# Pairing a minibinder with an exposed β-strand

An exposed β-strand poses a particular chemical problem. Its backbone offers hydrogen bonds to almost any strand that lines up with it, so selective recognition also requires matching the surrounding side chains, which here mix charged, polar and nonpolar groups. The target is a Tat pathway signal protein from Acetobacteraceae, possibly a single domain of it.

Target sequence: MPPRAPLLALLALPLLSTAALAQRTLPDPSYTVINNTGQTLEMLFASPVGSHDWGHDRLGSEPVPSGTSRLVRLDPRDGCRYDLRAVFRDGTVQDMRNTNTCAARSYRLGPAAPPPEPRLELRNAGREPIVAAFVSPAGAGDWGMDQLDVHPLPPGRSFRLELPPGACRYDVKVLYADSASEERRGLDLCASPAVRFP

The starting minibinder, 78 residues long: QIKMTIVKRIPPFLNDDDDDDVIAILKLEEDGKTIEAKIFANGSIQVTAPEGVDVDEVVDFINNDDDLWVYLGLDIEN

Predicted complex (target, then binder):
């Protein structure tokens, strides 16, 4: 029987595709370093756990200023467990040892940013009293309780509501005295607390 | 010589989905220099040290303090 060169070529293509797909599905150890220290991050090292060599500076010639971040690309074939070393301009060193960079996806240097503090300043700019106002995190399945309770919001007046720190995105629904209603969804109440109805 | 004090113990499970919870804060001193370390629920260690400290040596000191790991409940062994 003649050689099956065309068949071998077809088999090679599927095998190459399978190997490429497997490599693309390895967990990605790459992570974002976030510098909130007040110092410039001058060098950053990342070494697989168990290595005796810190290797090269991952920042190259580009330090990370305070208040900025940098994606650090790491080879998925080296696994997910790394020792990380940050060296700052004042000579301070911060190590994070035995971290799973595939799971963490980021590594913050310095104090956490304070959680965002959303607020609502709801203004009745219409002619009808607002008789109920519902305020719920964006995408929640429930409007919860009326925030005005028993106190209608008359035309020309504003209602202020402090919201739990953390999430910024909210949905707001109001009911008017004439039985009409209005909803606004996906409002960023950290950046834009003032909301006018209608 | 490295001296170590546990500054704070934080109960686990404050963030039940998050294995990067800090469970202890340590203060270490060597040659008049102050070193801070944080131990995480997943066993990771963060060390912050001023210039001139051999941070690899500090990490080894922490890892080899068996009484610390028993106290924290992270010494696995049965």
């Amino acid at each position: 029987m003649p050689p099956r060169a065309p068949l071998l070529a077809l088999l090679a293509l599927p095998l190459l595709s399978t190997a490429a797909l497997a490599q693309r599905t390895l967990p990605d150890p790459s992570y974002t370093v976030i510098n909130n220290t007040g110092q410039t991050l001058e060098m950053l090292f990342a070494s697989p756990v168990g290595s005796h060599d810190w290797g090269h500076d991952r920042l190259g010639s580009e330090p990370v200023p305070s208040g900025t971040s940098r994606l650090v690309r790491l080879d998925p074939r080296d696994g997910c467990r790394y020792d990380l070393r940050a060296v700052f301009r004042d000579g301070t060193v911060q190590d994070m040892r035995n971290t799973n960079t595939c799971a963490a996806r980021s590594y913050r240097l310095g104090p956490a940013a304070p959680p965002p503090e959303p607020r609502l300043e709801l203004r009745n700019a219409g002619r009808e009293p607002i008789v109920a106002a519902f305020v719920s995190p964006a995408g929640a399945g429930d409007w919860g309780m009326d925030q005005l309770d028993v106190h209608p919001l008359p035309p020309g007046r504003s209602f202020r509501l402090e919201l739990p720190p953390g999430a910024c995105r909210y949905d707001v629904k109001v009911l008017y005295a004439d039985s009409a209603s209005e909803e606004r969804r996906g409002l960023d109440l950290c950046a834009s607390p003032a909301v006018r109805f209608p | 010589q490295i001296k170590m004090t546990i500054v704070k113990r934080i109960p686990p499970f404050l963030n039940d989905d998050d294995d990067d919870d800090v469970i202890a804060i340590l203060k270490l001193e060597e040659d008049g220099k102050t070193i801070e370390a944080k131990i995480f629920a997943n066993g990771s260690i963060q060390v912050t040290a001023p210039e001139g400290v051999d941070v690899d040596e500090v990490v080894d000191f922490i890892n080899n303090d068996d009484d610390l790991w028993v106290y924290l409940g992270l010494d696995i062994e049965n």

All structures and binding effects described here are computed, not measured.

Binder strand 4 runs alongside the target strand, with I45, V47 and A49 making backbone hydrogen bonds to target R97, D95 and V93, respectively. F40 on binder strand 3 rests against target M96, while D56 on binder helix 1 forms salt bridges with target R85 and R97.

Each design is made from, and compared with, the baseline, the best design so far. Residues belong to the binder unless labelled as the target's.

## Strand 4 and its flanks

Design 1 combines I45M and E51P, and the predicted effect is positive. M45 keeps the backbone bond to target R97. In the loop after strand 4, P51 still lies against target G91 but loses its backbone bond there, as does S44 its bond to target N98. Proline may compensate by stiffening the loop, although the mutations are not tested separately. Both enter the baseline.

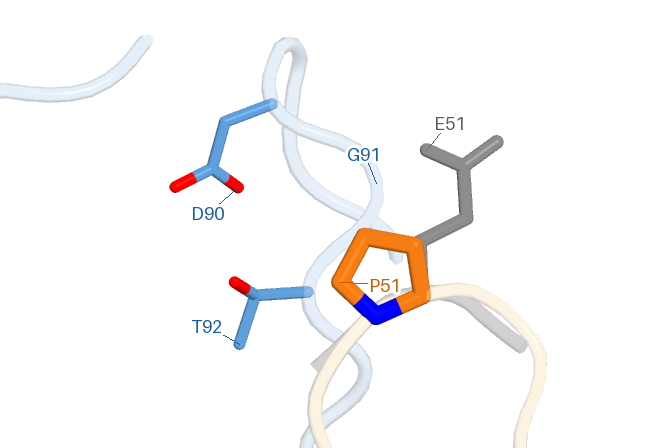
E51P beside target D90, G91 and T92, with the old side chain gray, the new one orange and target residues blue. These views use one predicted model apiece and draw its polar contacts as dashes; only those that persist from model to model count as bonds in the text.

With V47T and P50L in design 2, computed binding goes down sharply. T47 remains paired with target D95, and L50, like the proline, only grazes the target. However, F40 loses its packing with target M96, and V55 with target D95. A hydroxyl in place of a methyl, or a looser loop, may unsettle these neighbours.

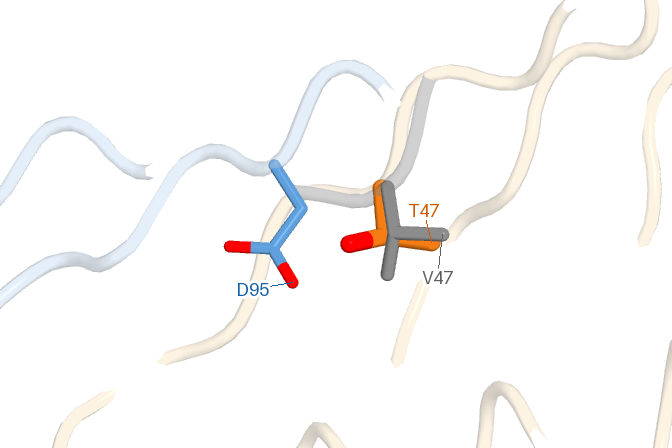
V47T next to target D95.

Design 3, S44D with P51A, ranks worse. Where serine made only glancing contact, D44 forms a salt bridge with target R81, and A51 recovers the backbone bond to target G91. These gains apparently fail to offset other costs, perhaps the loss of proline's rigidity or of F40's packing against target M96.

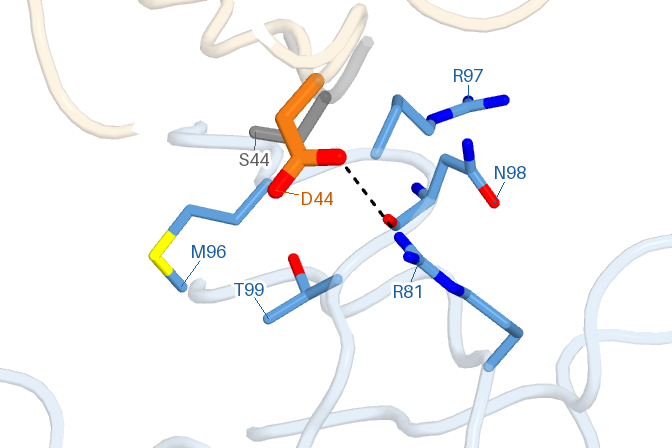
S44D with target R81 and M96 through T99.

Design 4 pairs S44D with G43L, and the modelled interface deteriorates. The bridge to target R81 appears again, but L43 lacks the backbone hydrogen bond that glycine made to target N98. Aspartate is common to both setbacks, which casts suspicion on it without isolating it.

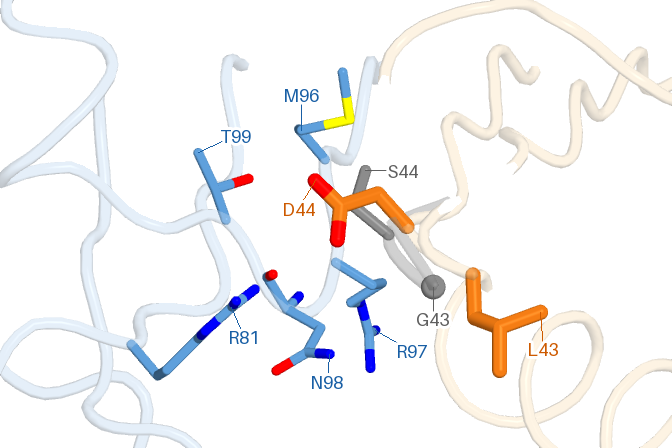
S44D and G43L near target R81 and N98.

In design 5, F40R and A49K are predicted to be severely damaging. F40 had covered target M96 and A49 had paired with target V93; now the binder cannot be placed reliably. Long, positive side chains may suit these nonpolar contacts poorly.

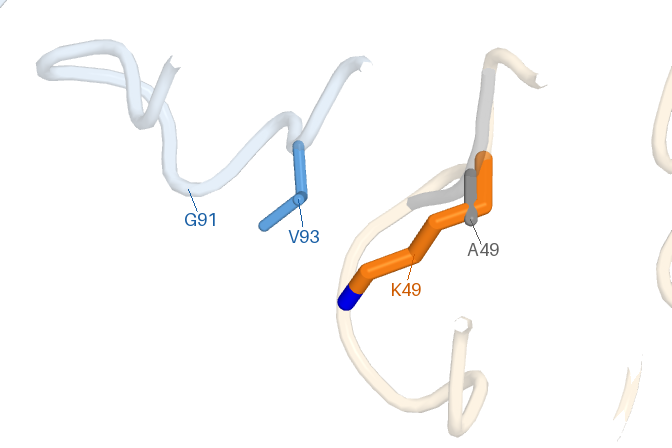
A49K beside target G91 and V93.

For design 6, M45I plus Q46K, the predicted effect is negative. I45 holds the backbone bond to target R97, K46 lies against target Q94 and M96 as glutamine did, and S44 regains its bond to target N98. These contacts do not explain the decline, and design 1 remains the baseline.

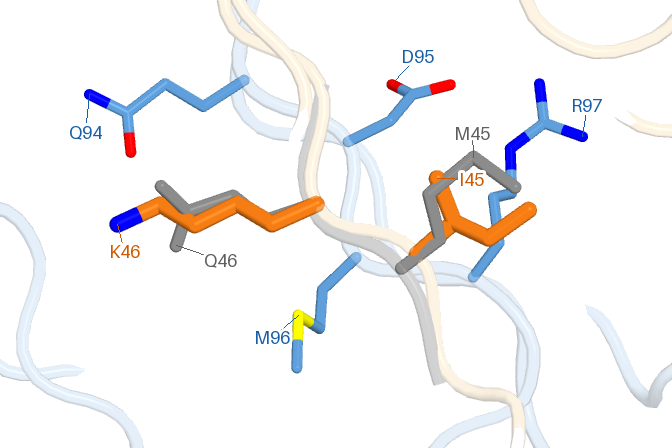
Q46K and M45I along target Q94 through R97.

## Helix 1 and the paired strands

Design 7 introduces P51I and D56I and ranks far worse. In the baseline, P51 touches target G91, while D56 hydrogen-bonds to target W54 and bridges target R85 and R97. The mutant has no dependable placement. Isoleucine cannot replace a carboxylate's polar interactions, a plausible cause, though the loop mutation may contribute.

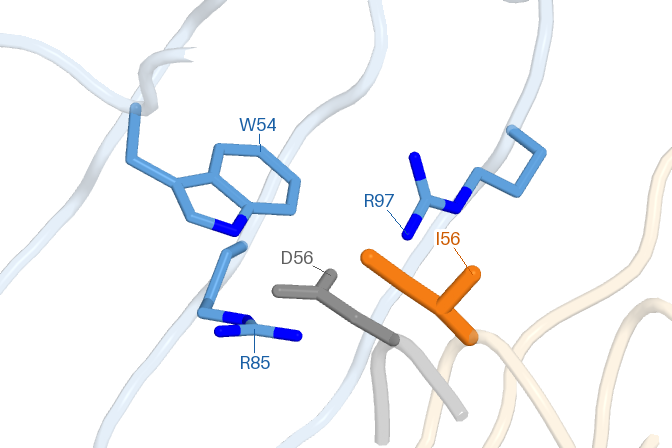
D56I with target W54, R85 and R97.

Q46N and D56L make design 8, and computed binding drops steeply. The binder shifts: residue 46 leaves target Q94 and M96 for target P63, T68 and R70, and residue 56 trades its salt bridges for packing against target R105. F40 also leaves target M96. Both nonpolar replacements of D56 thus accompany a disrupted arrangement, suggesting that its charge helps locate the binder.

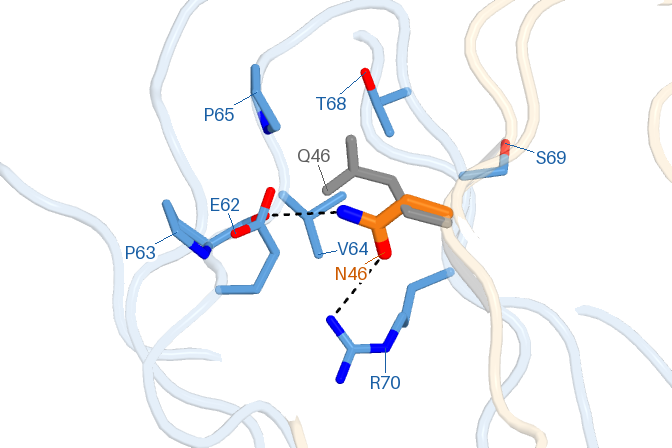
Q46N near target P63, T68 and R70, with the old binder overlaid on the new pose.

Design 9 carries M45F and V55I, and the modelled interface deteriorates. F45 adds packing to its backbone bond with target R97, and I55 keeps valine's contacts with target V93 and D95. D56 loses its bond to target W54, so the added bulk may nudge the helix.

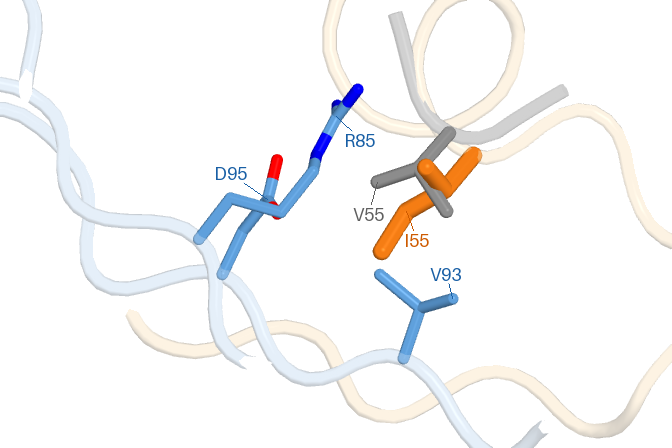
V55I beside target R85, V93 and D95.

In design 10, S44A and V47Y have a strongly negative predicted effect. S44 had only skimmed the target, whereas V47 had paired with target D95 at the centre of the strand. No trustworthy arrangement emerges; tyrosine may be too large for that position.

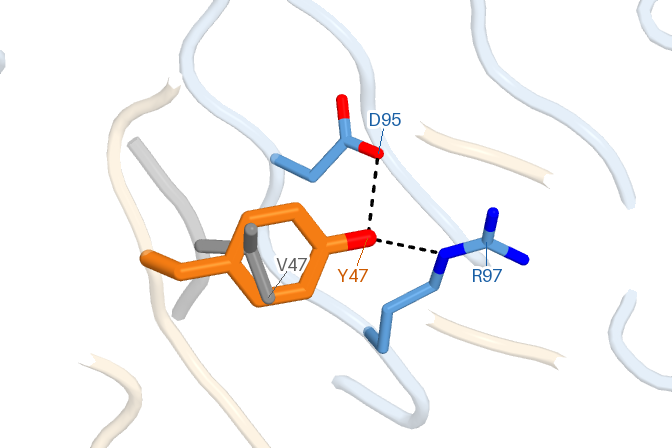
V47Y with target D95 and R97.

Design 11, N42W with V59E, ranks worse. Loop residue 42 has no lasting target contact before or after. V59 had leaned on target R97; E59 adds a salt bridge to it but also approaches the negative target D95, so repulsion may outweigh the gain. Elsewhere, the S44 bond to target N98 returns and the D56 bond to target W54 goes. The baseline is still design 1.

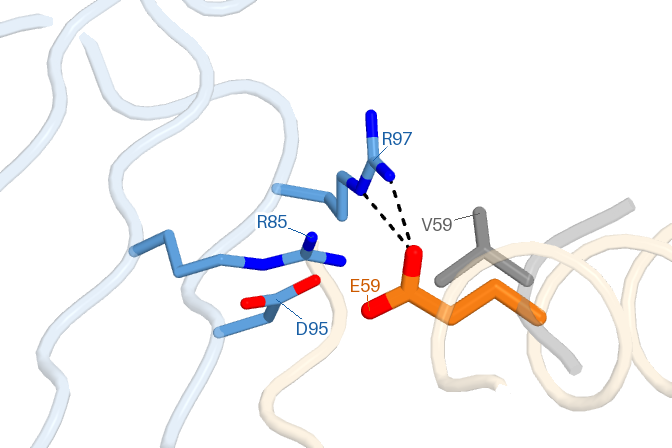
V59E among target R85, D95 and R97.

## Strand 3 and its neighbours

F40I and S44T, in design 12, are predicted to be tolerated, with little net change. I40 gives up phenylalanine's contact with target M96, while T44 packs against that methionine and bonds to the backbone of target N98. One contact may substitute for the other. Neither mutation is kept.

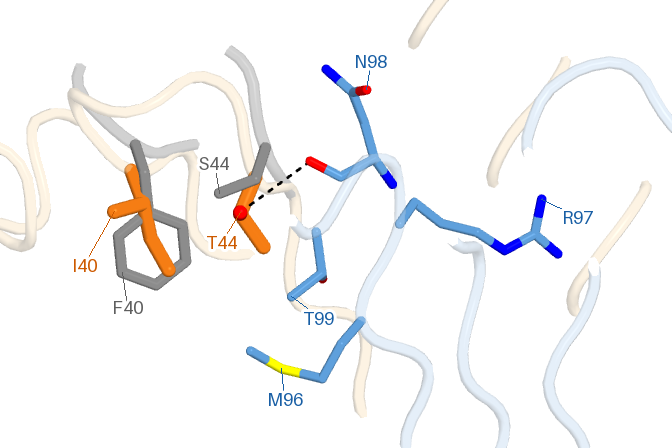
S44T and F40I along target M96 through T99.

Design 13 combines K38A and M45I, and computed binding goes up. K38 had no stable target contact, A38 just brushes target A112, and residue 45 stays paired with target R97. I10 gains packing against target P115 and S44 bonds to target N98, although D56 loses its bond to target W54. Trimming the lysine may let the target's proline-rich loop settle closer, but K38A is not tested alone. This becomes the baseline.

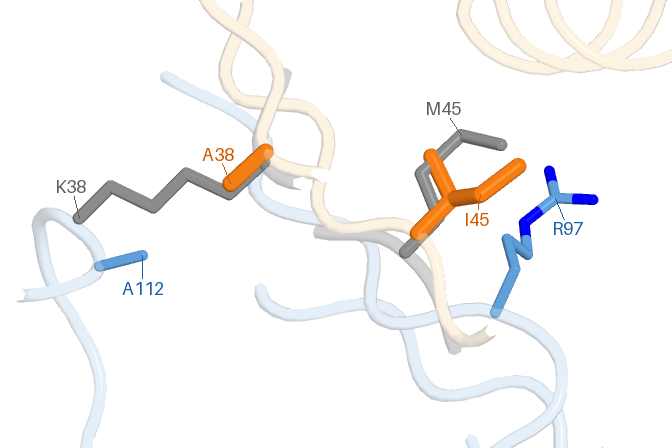
M45I and K38A with target R97 and A112, the old binder overlaid on the new pose.

## Loops and the sheet surface

With D17L and F40E in design 14, the modelled interface deteriorates badly. Loop residue 17 loses its salt bridge to target R81, and residue 40 its packing with target M96. Q46 and T48 also let go of target Q94, though I25 gains contact with target P114. A carboxylate is probably a poor neighbour for the methionine.

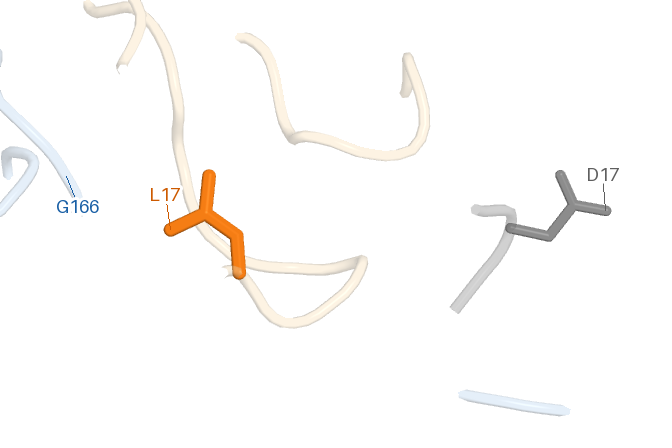
D17L with target G166, the old binder overlaid on the new pose.

Design 15, F13Y with F40Y, ranks about level with the baseline and is not adopted. Y13 loses the loop's contact with target P164, while Y40 still covers target M96. Position 40 seems to have room for a hydroxyl on its ring.

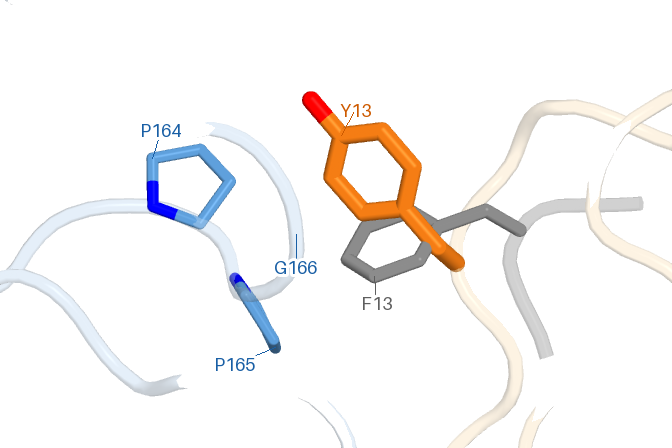
F13Y near target P164, P165 and G166.

For P11E and T48I in design 16, the predicted effect is neutral. Loop residue 11 goes from no steady contact to grazing target P165. I48 exchanges a hydrogen bond to target Q94 for packing against target Q94 and P111, and I25 meets target P114. The trade appears even, and the baseline stands.

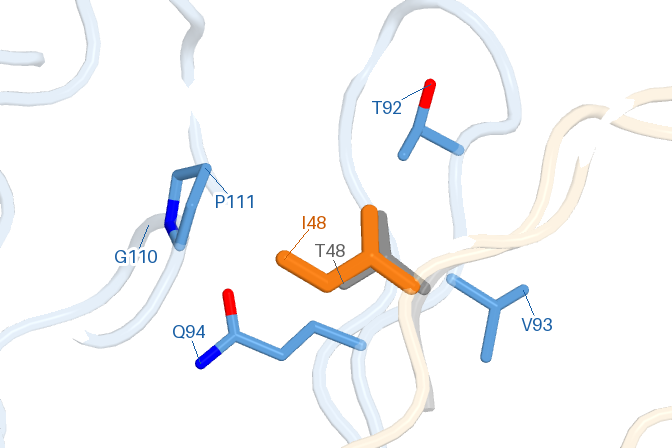
T48I beside target Q94 and P111.

Design 17 makes the loop mutations D17E and D18S, and computed binding hardly moves. The salt bridge to target R81 disappears, along with residue 18's faint contact with target A103. The bridge probably contributes little, as is common when water competes for charges. Neither mutation carries forward.

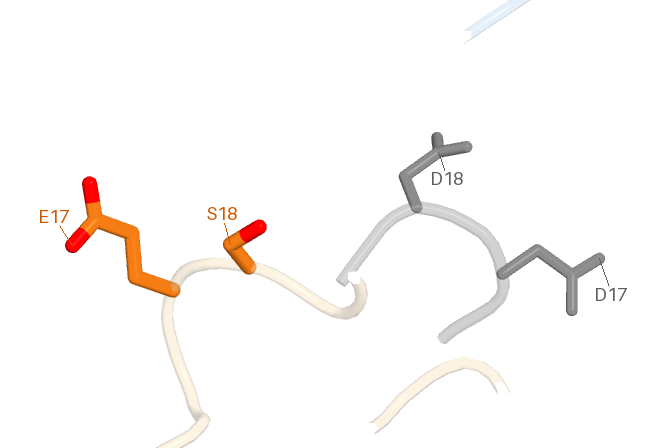
D17E and D18S, with the old binder overlaid on the new pose and no target residue near enough to draw.

In design 18, G43D and A49V are predicted to be tolerated, without a clear gain. Residue 43 still only brushes target N98. V49 adds packing to its backbone bond with target V93, and I45 gains packing against target R97, but S44 loses its bond to target N98. These changes may cancel, and the pair is not retained.

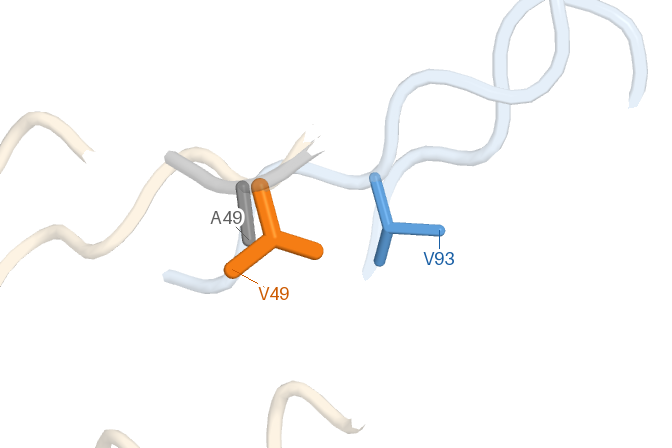
A49V against target V93.

## What this target wants from a binder

The best design overall is design 13: QIKMTIVKRIPPFLNDDDDDDVIAILKLEEDGKTIEAAIFANGSIQVTAPPGVDVDEVVDFINNDDDLWVYLGLDIEN

It ranks far better than the start, and its interface is predicted with confidence. Because position 45 has returned to isoleucine, only K38A and E51P distinguish it from the starting sequence.

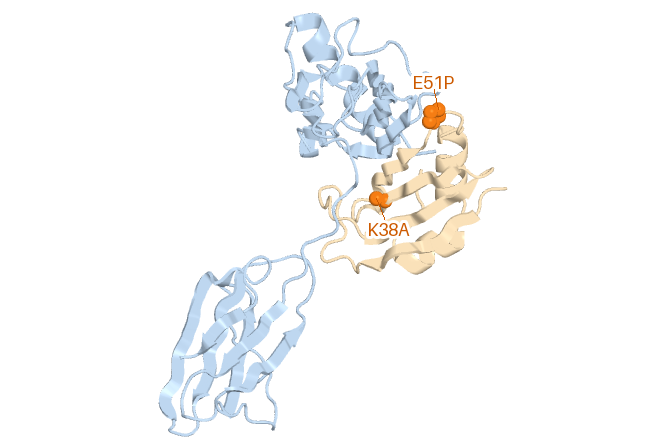
The final complex, with the target pale blue, the binder pale orange and the side chains that differ from the start as orange spheres.

The predictions favor a strand whose positions 45, 47 and 49 pair with target R97, D95 and V93. They support isoleucine or methionine at 45, valine at 47, and a small nonpolar residue at 49, together with alanine at 38 and proline at 51. Glutamine appears to suit position 46, where in the best design it hydrogen-bonds to target Y107 and the backbone of target G110 and A112.

Around the strand, they favor aspartate at 56 facing target R85 and R97, compact valines at 55 and 59, and nonpolar cover for target M96, supplied by an aromatic ring at 40 or perhaps threonine at 44. Position 48 and the loop positions 11, 13 and 18 appear more permissive.

Since mutations come in pairs, individual blame remains uncertain. Still, the predictions argue against charge at 40, aspartate at 44, lysine at 46 or 49, a polar or bulky residue at 47, a nonpolar one at 56, and an added acid near target D95, even when it brings a new salt bridge.